Engineer: The target is Ribonuclease D from Candidatus Pelagibacteraceae, possibly one domain of it: MKNYKFYLSDIDGDTSLKNASSIAIDGEFSGLNPLTDKLHLLQLCDGSDFVHLVKFEGKYNAPNLKEILENNKIKKIFHFGRADLAFLKQHLDIHVTNIFDTKIGSKISRKFSPHHGLKDLCRDLININLSKEYQTSDWGKKIEEYSEDQILYACKDVLYLHKIKNELEKILKRENKLELAEQCFKFLETRTALDLVGLTGDIFEH

The starting minibinder is: QTIEEFLRSANLQGVRDTGDLQRLVDRAETMEEVRKVFQAVMADGSPEGRAAVREALRDPHYRDLLQ

This is the structural model for those sequences.
Amino acid sequence: MKNYKFYLSDIDGDTSLKNASSIAIDGEFSGLNPLTDKLHLLQLCDGSDFVHLVKFEGKYNAPNLKEILENNKIKKIFHFGRADLAFLKQHLDIHVTNIFDTKIGSKISRKFSPHHGLKDLCRDLININLSKEYQTSDWGKKIEEYSEDQILYACKDVLYLHKIKNELEKILKRENKLELAEQCFKFLETRTALDLVGLTGDIFEH
Amino acid sequence: QTIEEFLRSANLQGVRDTGDLQRLVDRAETMEEVRKVFQAVMADGSPEGRAAVREALRDPHYRDLLQ
């Protein structure tokens, strides 16, 4: 069953995403440097099995995405969203608010494990085994050139984040660490500002 | 599934490090259930599993859990 839709440059103005209480988000880039590299694809999921795929082909104008991502009443869920946030600000002038980060949440609440990757959290928290067969790929090509496996890989980066967040919240509450985690998620907004002025290192390191 | 039912079916002898311990701890809903996980590994686990629990108890958050 095909449970995704491509859009060029922006989501629709009447999107159902505006009514979500939380949205899972992931991006695909040409490289690691938001100042020089391109944002190619943004995946958005409201917790259903349907994924919105916004493709960028060199024009960055996304007022509908901006409205949703800057809306502080909608929770935005990332798995290690540091790079995503920097690319969104750099290319679309979007300041993402109200963030939950599943990698940060895991590091705070599950400190006995060294494993906090998306595959690990899917396995450990929700009993889903993700395949990691689709590694590095070219996201800069045209939509019609994407293989079905490549598209499914991109979709899986957001399909499970709501469930993972729910399990992490239970653990964070049990550990009495939810407020601490929320402060760390808020810091991602400052981390984005630091990254975009070239202060990419740990500012507390000697 | 209750934490007791989970622990009866768990491979406690297979707990060999703190990461293995964490996977059991992930199933607990309360700190009392975390205590039950630690007790089960101490009672029925391997020497490595017991060492993992002792390492976890060095963390101030868990230090008094088995007292």

Analyst: Every structure and binding outcome here comes from computation rather than experiment.

Engineer: Is the E29I design worse at binding the target than its parent, the starting minibinder?

Analyst: Yes, it is predicted to be far worse. The binder's Glu29 sits in a loop and only grazes the target's Arg174. With isoleucine there, the binder cannot be placed reliably. Losing a negative charge near arginine may matter, but so faint a contact hardly explains the drop.

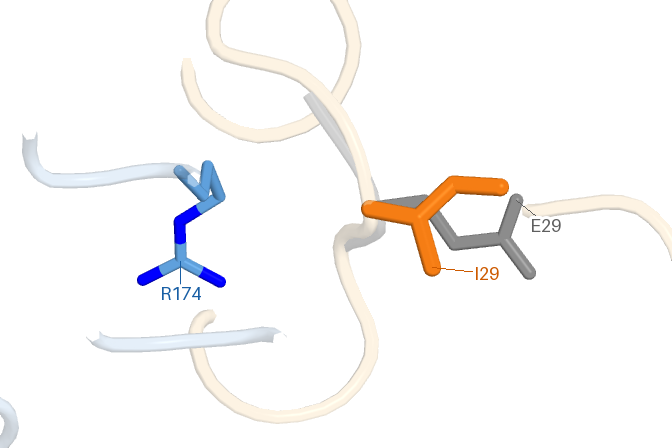
E29I is overlaid on the parent's pose beside target Arg174, with the old side chain gray, the new one orange and the target blue. Dashes in these pictures mark polar contacts in a single prediction; the text follows the consensus of the predictions, so the two can differ.

Engineer: Does Y62N undermine what the parent already does well?

Analyst: Yes, it undermines predicted binding. The binder's loop residue Tyr62 rests against target Phe112 and Glu175 and hydrogen-bonds to the latter. Asparagine keeps the Phe112 contact and bonds to target Lys111, but lets go of Glu175. The binder's His61 also loses packing and a hydrogen bond there, so the larger ring probably supports its neighbour.

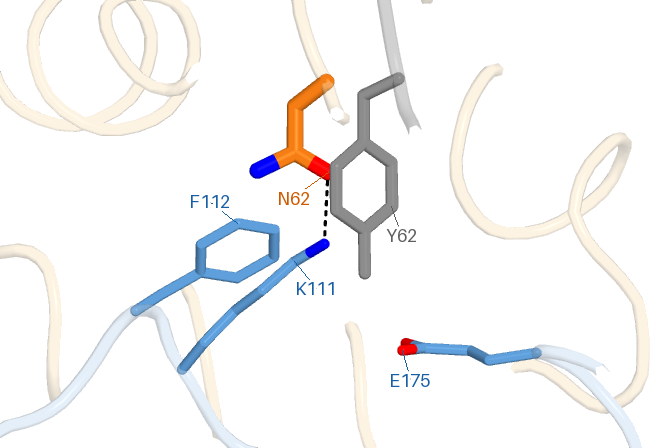
Y62N is shown with target Lys111, Phe112 and Glu175.

Engineer: The Y62R design and the parent bind about equally. True or false?

Analyst: False; it is predicted to bind worse. Arginine still touches target Phe112 and forms a salt bridge with Glu175, but brings positive charge near Lys111. The binder's His61 suffers the same losses as before. Both replacements give up packing against Glu175, which suggests that tyrosine's shape matters. Tyr62 stays.

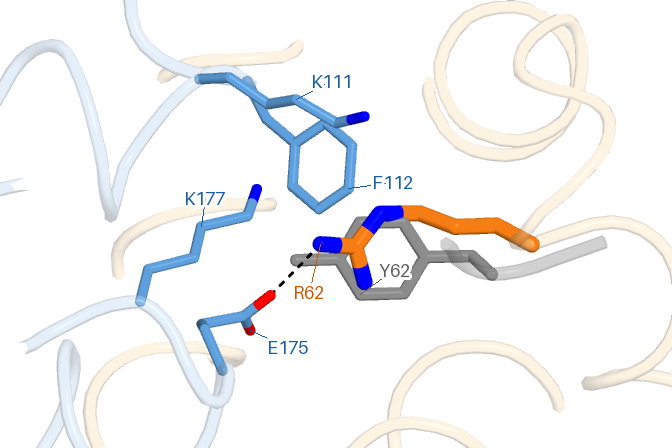
Y62R is shown with target Lys111, Phe112, Glu175 and Lys177.

Engineer: Does H61D improve complementarity at the interface?

Analyst: Yes, predicted binding improves. In the binder's loop, His61 leans on target Glu175 and hydrogen-bonds to its side chain and backbone. Aspartate instead forms salt bridges with target Lys111 and Lys177. These apparently outweigh both the like charge of Glu175 and the loss of packing between binder Asp59 and Lys111. This design becomes the parent.

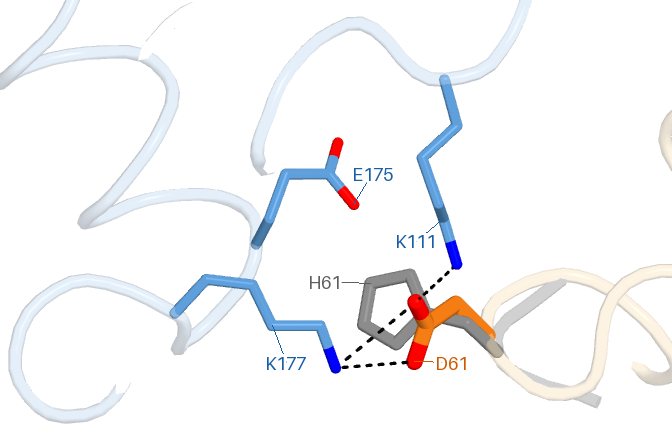
H61D is shown with target Lys111, Glu175 and Lys177.

Engineer: Would you expect D26F to loosen the binder's hold?

Analyst: Yes, the modelled hold loosens greatly. Asp26, in the binder's second helix, makes a salt bridge with target Arg110 and lies against Leu125. Phenylalanine leaves no trustworthy bound arrangement, plausibly because a bulky, neutral ring cannot replace that charge pairing.

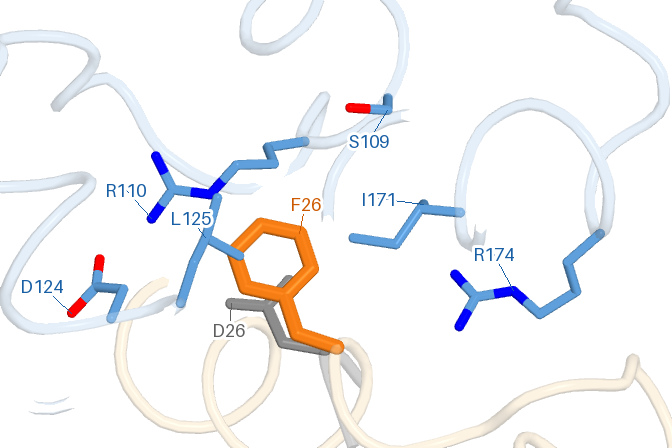
D26F is shown with target residues including Arg110, Leu125 and Ile171.

Engineer: Would D26K strengthen the grip?

Analyst: No, the predicted grip is far weaker, and the binder's placement is again uncertain. Lysine puts a positive charge where the parent meets target Arg110. Together, the two replacements suggest a need for a small, acidic side chain, and the binder keeps Asp26.

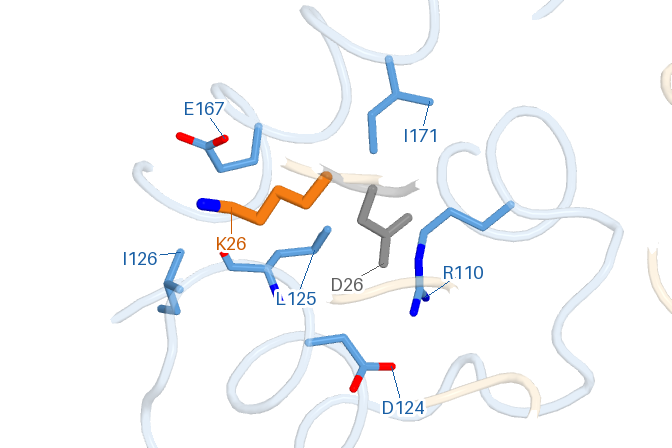
D26K is shown with target residues including Arg110, Asp124 and Leu125.

Engineer: Is the Q22R design worse at binding than the parent?

Analyst: Yes, it is computed to be far worse. Gln22, on the binder's second helix, nestles against target Arg110, Phe112 and Ser113 and hydrogen-bonds to the Phe112 backbone. No dependable complex emerges with arginine, which may be too long for this spot or repelled by Arg110.

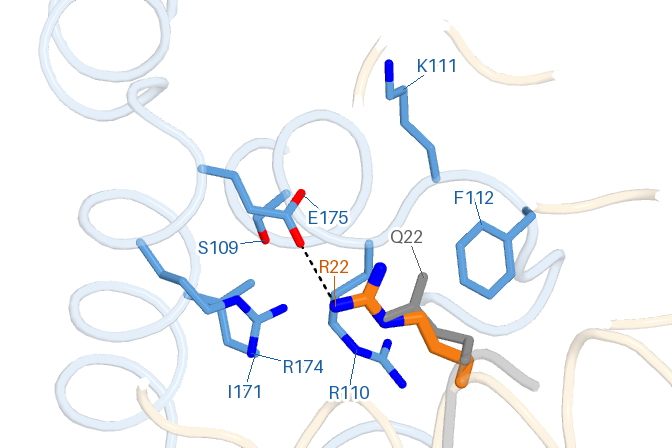
Q22R is shown with target residues including Arg110, Lys111 and Phe112.

Engineer: Does G19Y undermine what the parent does well?

Analyst: No, it builds on it, with better predicted binding. Gly19, in the binder's second helix, offers only a backbone hydrogen bond to the backbone of target Phe112. Tyrosine keeps that bond, lies against target Ser113, Pro114, His115 and Asp124, and hydrogen-bonds to Arg123 and Asp124. The binder's Arg23 also no longer sits near the like charge of target Arg123. Either effect could help, and the change is carried forward.

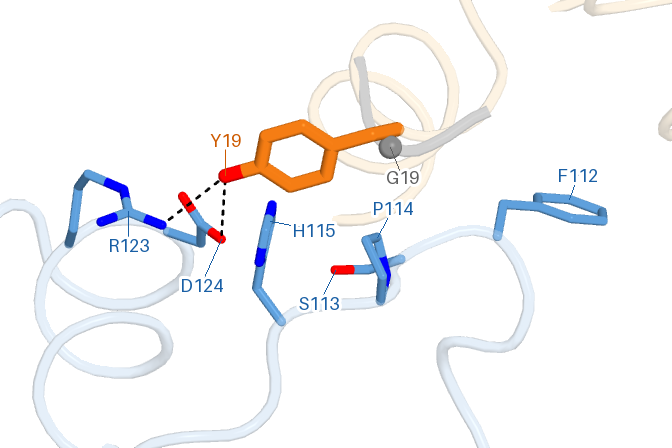
G19Y is shown with target Phe112, Ser113, Pro114, His115, Arg123 and Asp124.

Engineer: On this new parent, E29I leaves binding about equal. True or false?

Analyst: False; predicted binding is again far worse. The binder's Glu29 still only brushes target Arg174, and isoleucine again leaves the complex unresolved. The contacts do not account for this sensitivity.

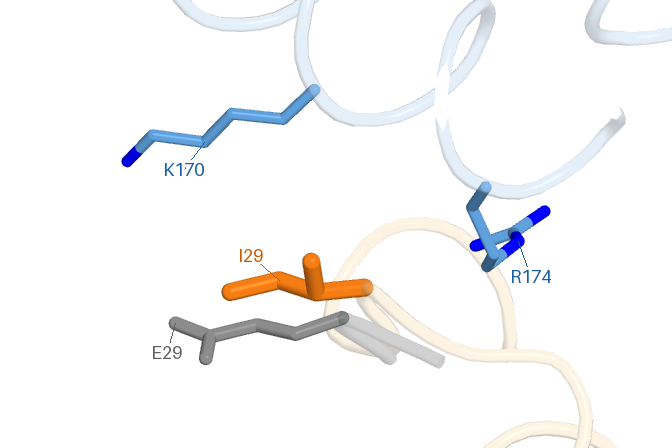
E29I is overlaid on the parent's pose beside target Lys170 and Arg174.

Engineer: Does L24F improve complementarity?

Analyst: No, predicted binding is about the same. Position 24 is on the binder's second helix, but neither leucine nor phenylalanine makes lasting contact with the target, so the ring presumably has nothing to engage. The parent keeps Leu24.

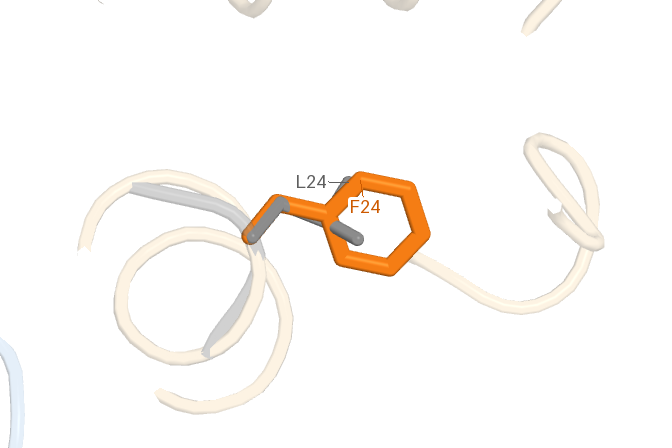
L24F is shown with no target residue near enough to draw.

Engineer: Would you expect Y19S and R23L together to loosen the hold?

Analyst: No, they tighten the modelled hold. Both lie in the binder's second helix. Ser19 gives up tyrosine's side-chain contacts but keeps the backbone bond to target Phe112. Leu23 settles against target Asp124, which Arg23 hardly reaches, and binder Asp26 gains contact with target Ile171. Closer packing may make up for the lost ring, but neither change can be credited alone. Both enter the parent.

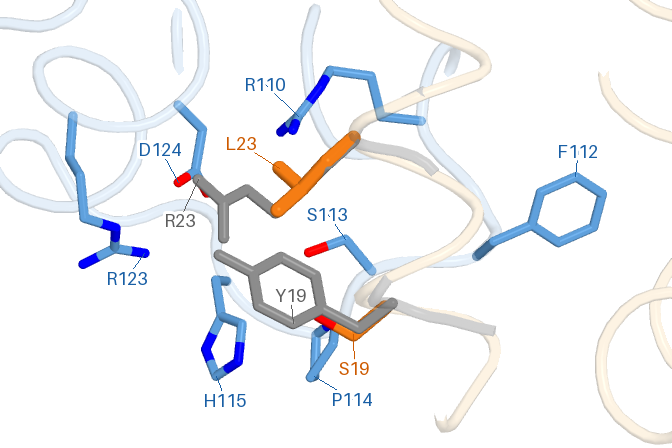
Y19S and R23L are shown with target residues including Phe112, Arg123 and Asp124.

Engineer: Would D61N strengthen the grip?

Analyst: No, it sharply weakens the predicted grip. Asparagine trades the binder's salt bridges with target Lys111 and Lys177 for hydrogen bonds to Glu175, much like the original histidine. Binder Asp59 regains packing against Lys111, but binder Gln22 loses its bond to that lysine's backbone, and binder Asp26 leaves target Ile171. Since asparagine is nearly aspartate's size, charge is the likely difference.

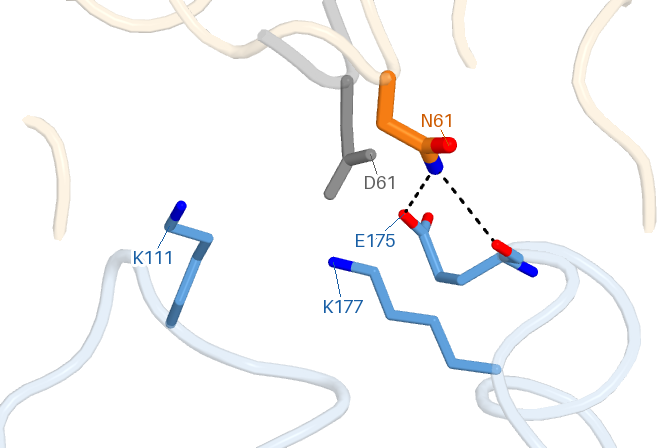
D61N is shown with target Lys111, Glu175 and Lys177.

Engineer: Is a design with both L23R and D61N worse than the parent?

Analyst: Yes, it is predicted to bind far worse. Binder Arg23 touches target Asp124 but approaches the positive Arg123. Binder Asn61 bonds to target Glu175 and lacks both salt bridges, and the same losses recur at binder Gln22 and Asp26. D61N alone causes a large drop, so the share due to L23R is unclear.

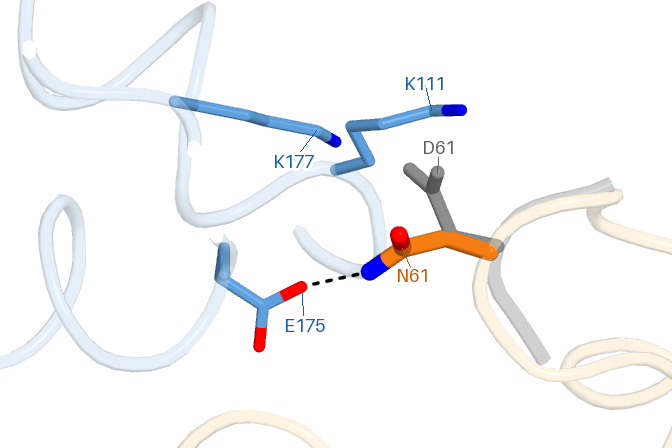
The D61N change is shown with target Lys111, Glu175 and Lys177.

Engineer: Does D59Y undermine what the parent does well?

Analyst: Yes, computed binding worsens. The binder's loop residue Asp59 forms a salt bridge with target Lys111, whereas tyrosine lies against Lys111 and Phe112. The charge pair seems to be worth more than the added surface, and Asp59 stays.

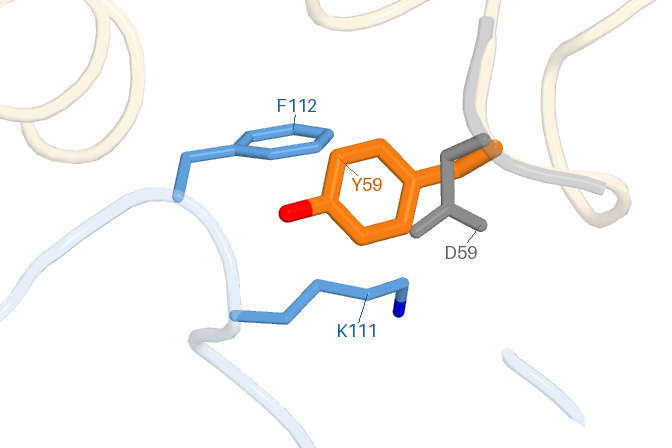
D59Y is shown with target Lys111 and Phe112.

Engineer: A design with L23R and E29D binds about as well as the parent. True or false?

Analyst: False; it is predicted to bind worse. Binder Arg23 keeps leucine's contact with target Asp124 and adds a salt bridge, but again sits near target Arg123. Binder Asp29, like glutamate, only skims target Arg174. Repulsion or the shorter loop side chain could be responsible; this pair does not separate them.

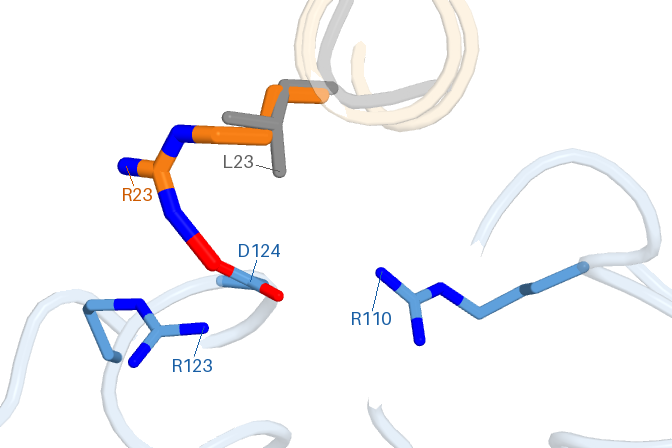
L23R is shown with target Arg110, Arg123 and Asp124.

Engineer: Which design is best overall?

Analyst: The one carrying G19S, R23L and H61D. Its interface is confidently modelled, and it is predicted to bind far better than the start.

Its sequence is: QTIEEFLRSANLQGVRDTSDLQLLVDRAETMEEVRKVFQAVMADGSPEGRAAVREALRDPDYRDLLQ

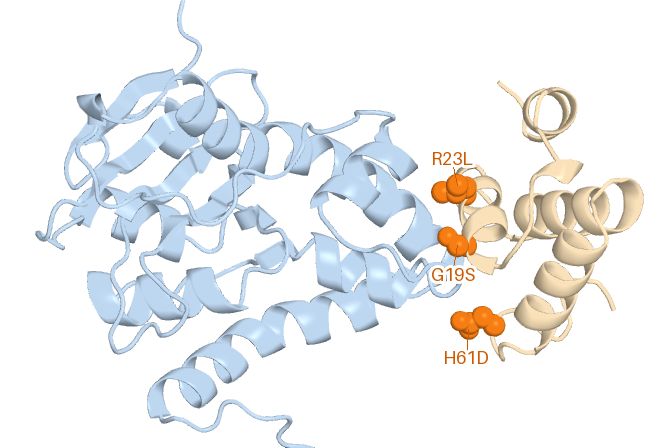
The final complex has the target in pale blue, the binder in pale orange and the side chains that differ from the start as orange spheres.

Engineer: What does this target want from a binder?

Analyst: The predictions favor acidic side chains facing its positive ones: binder Asp26 at target Arg110, Asp59 at Lys111, and Asp61 at Lys111 and Lys177. They also favor the binder's neutral Gln22 along the target's loop backbone and its aromatic Tyr62 across Phe112 and Glu175.

Binder Thr18, Phe38 and Ala56 also meet target Phe112, while binder Val25, Ala28, Met31 and Val34 hold target Arg174 through backbone bonds or packing, though no change probes these positions. Binder position 19 keeps its backbone bond with each residue tried, and does best as serine paired with an uncharged Leu23.

The predictions argue against removing the binder's three interface aspartates, putting arginine at 22, replacing Tyr62 with asparagine or arginine, or exchanging Glu29 for isoleucine, however slight its contact looks.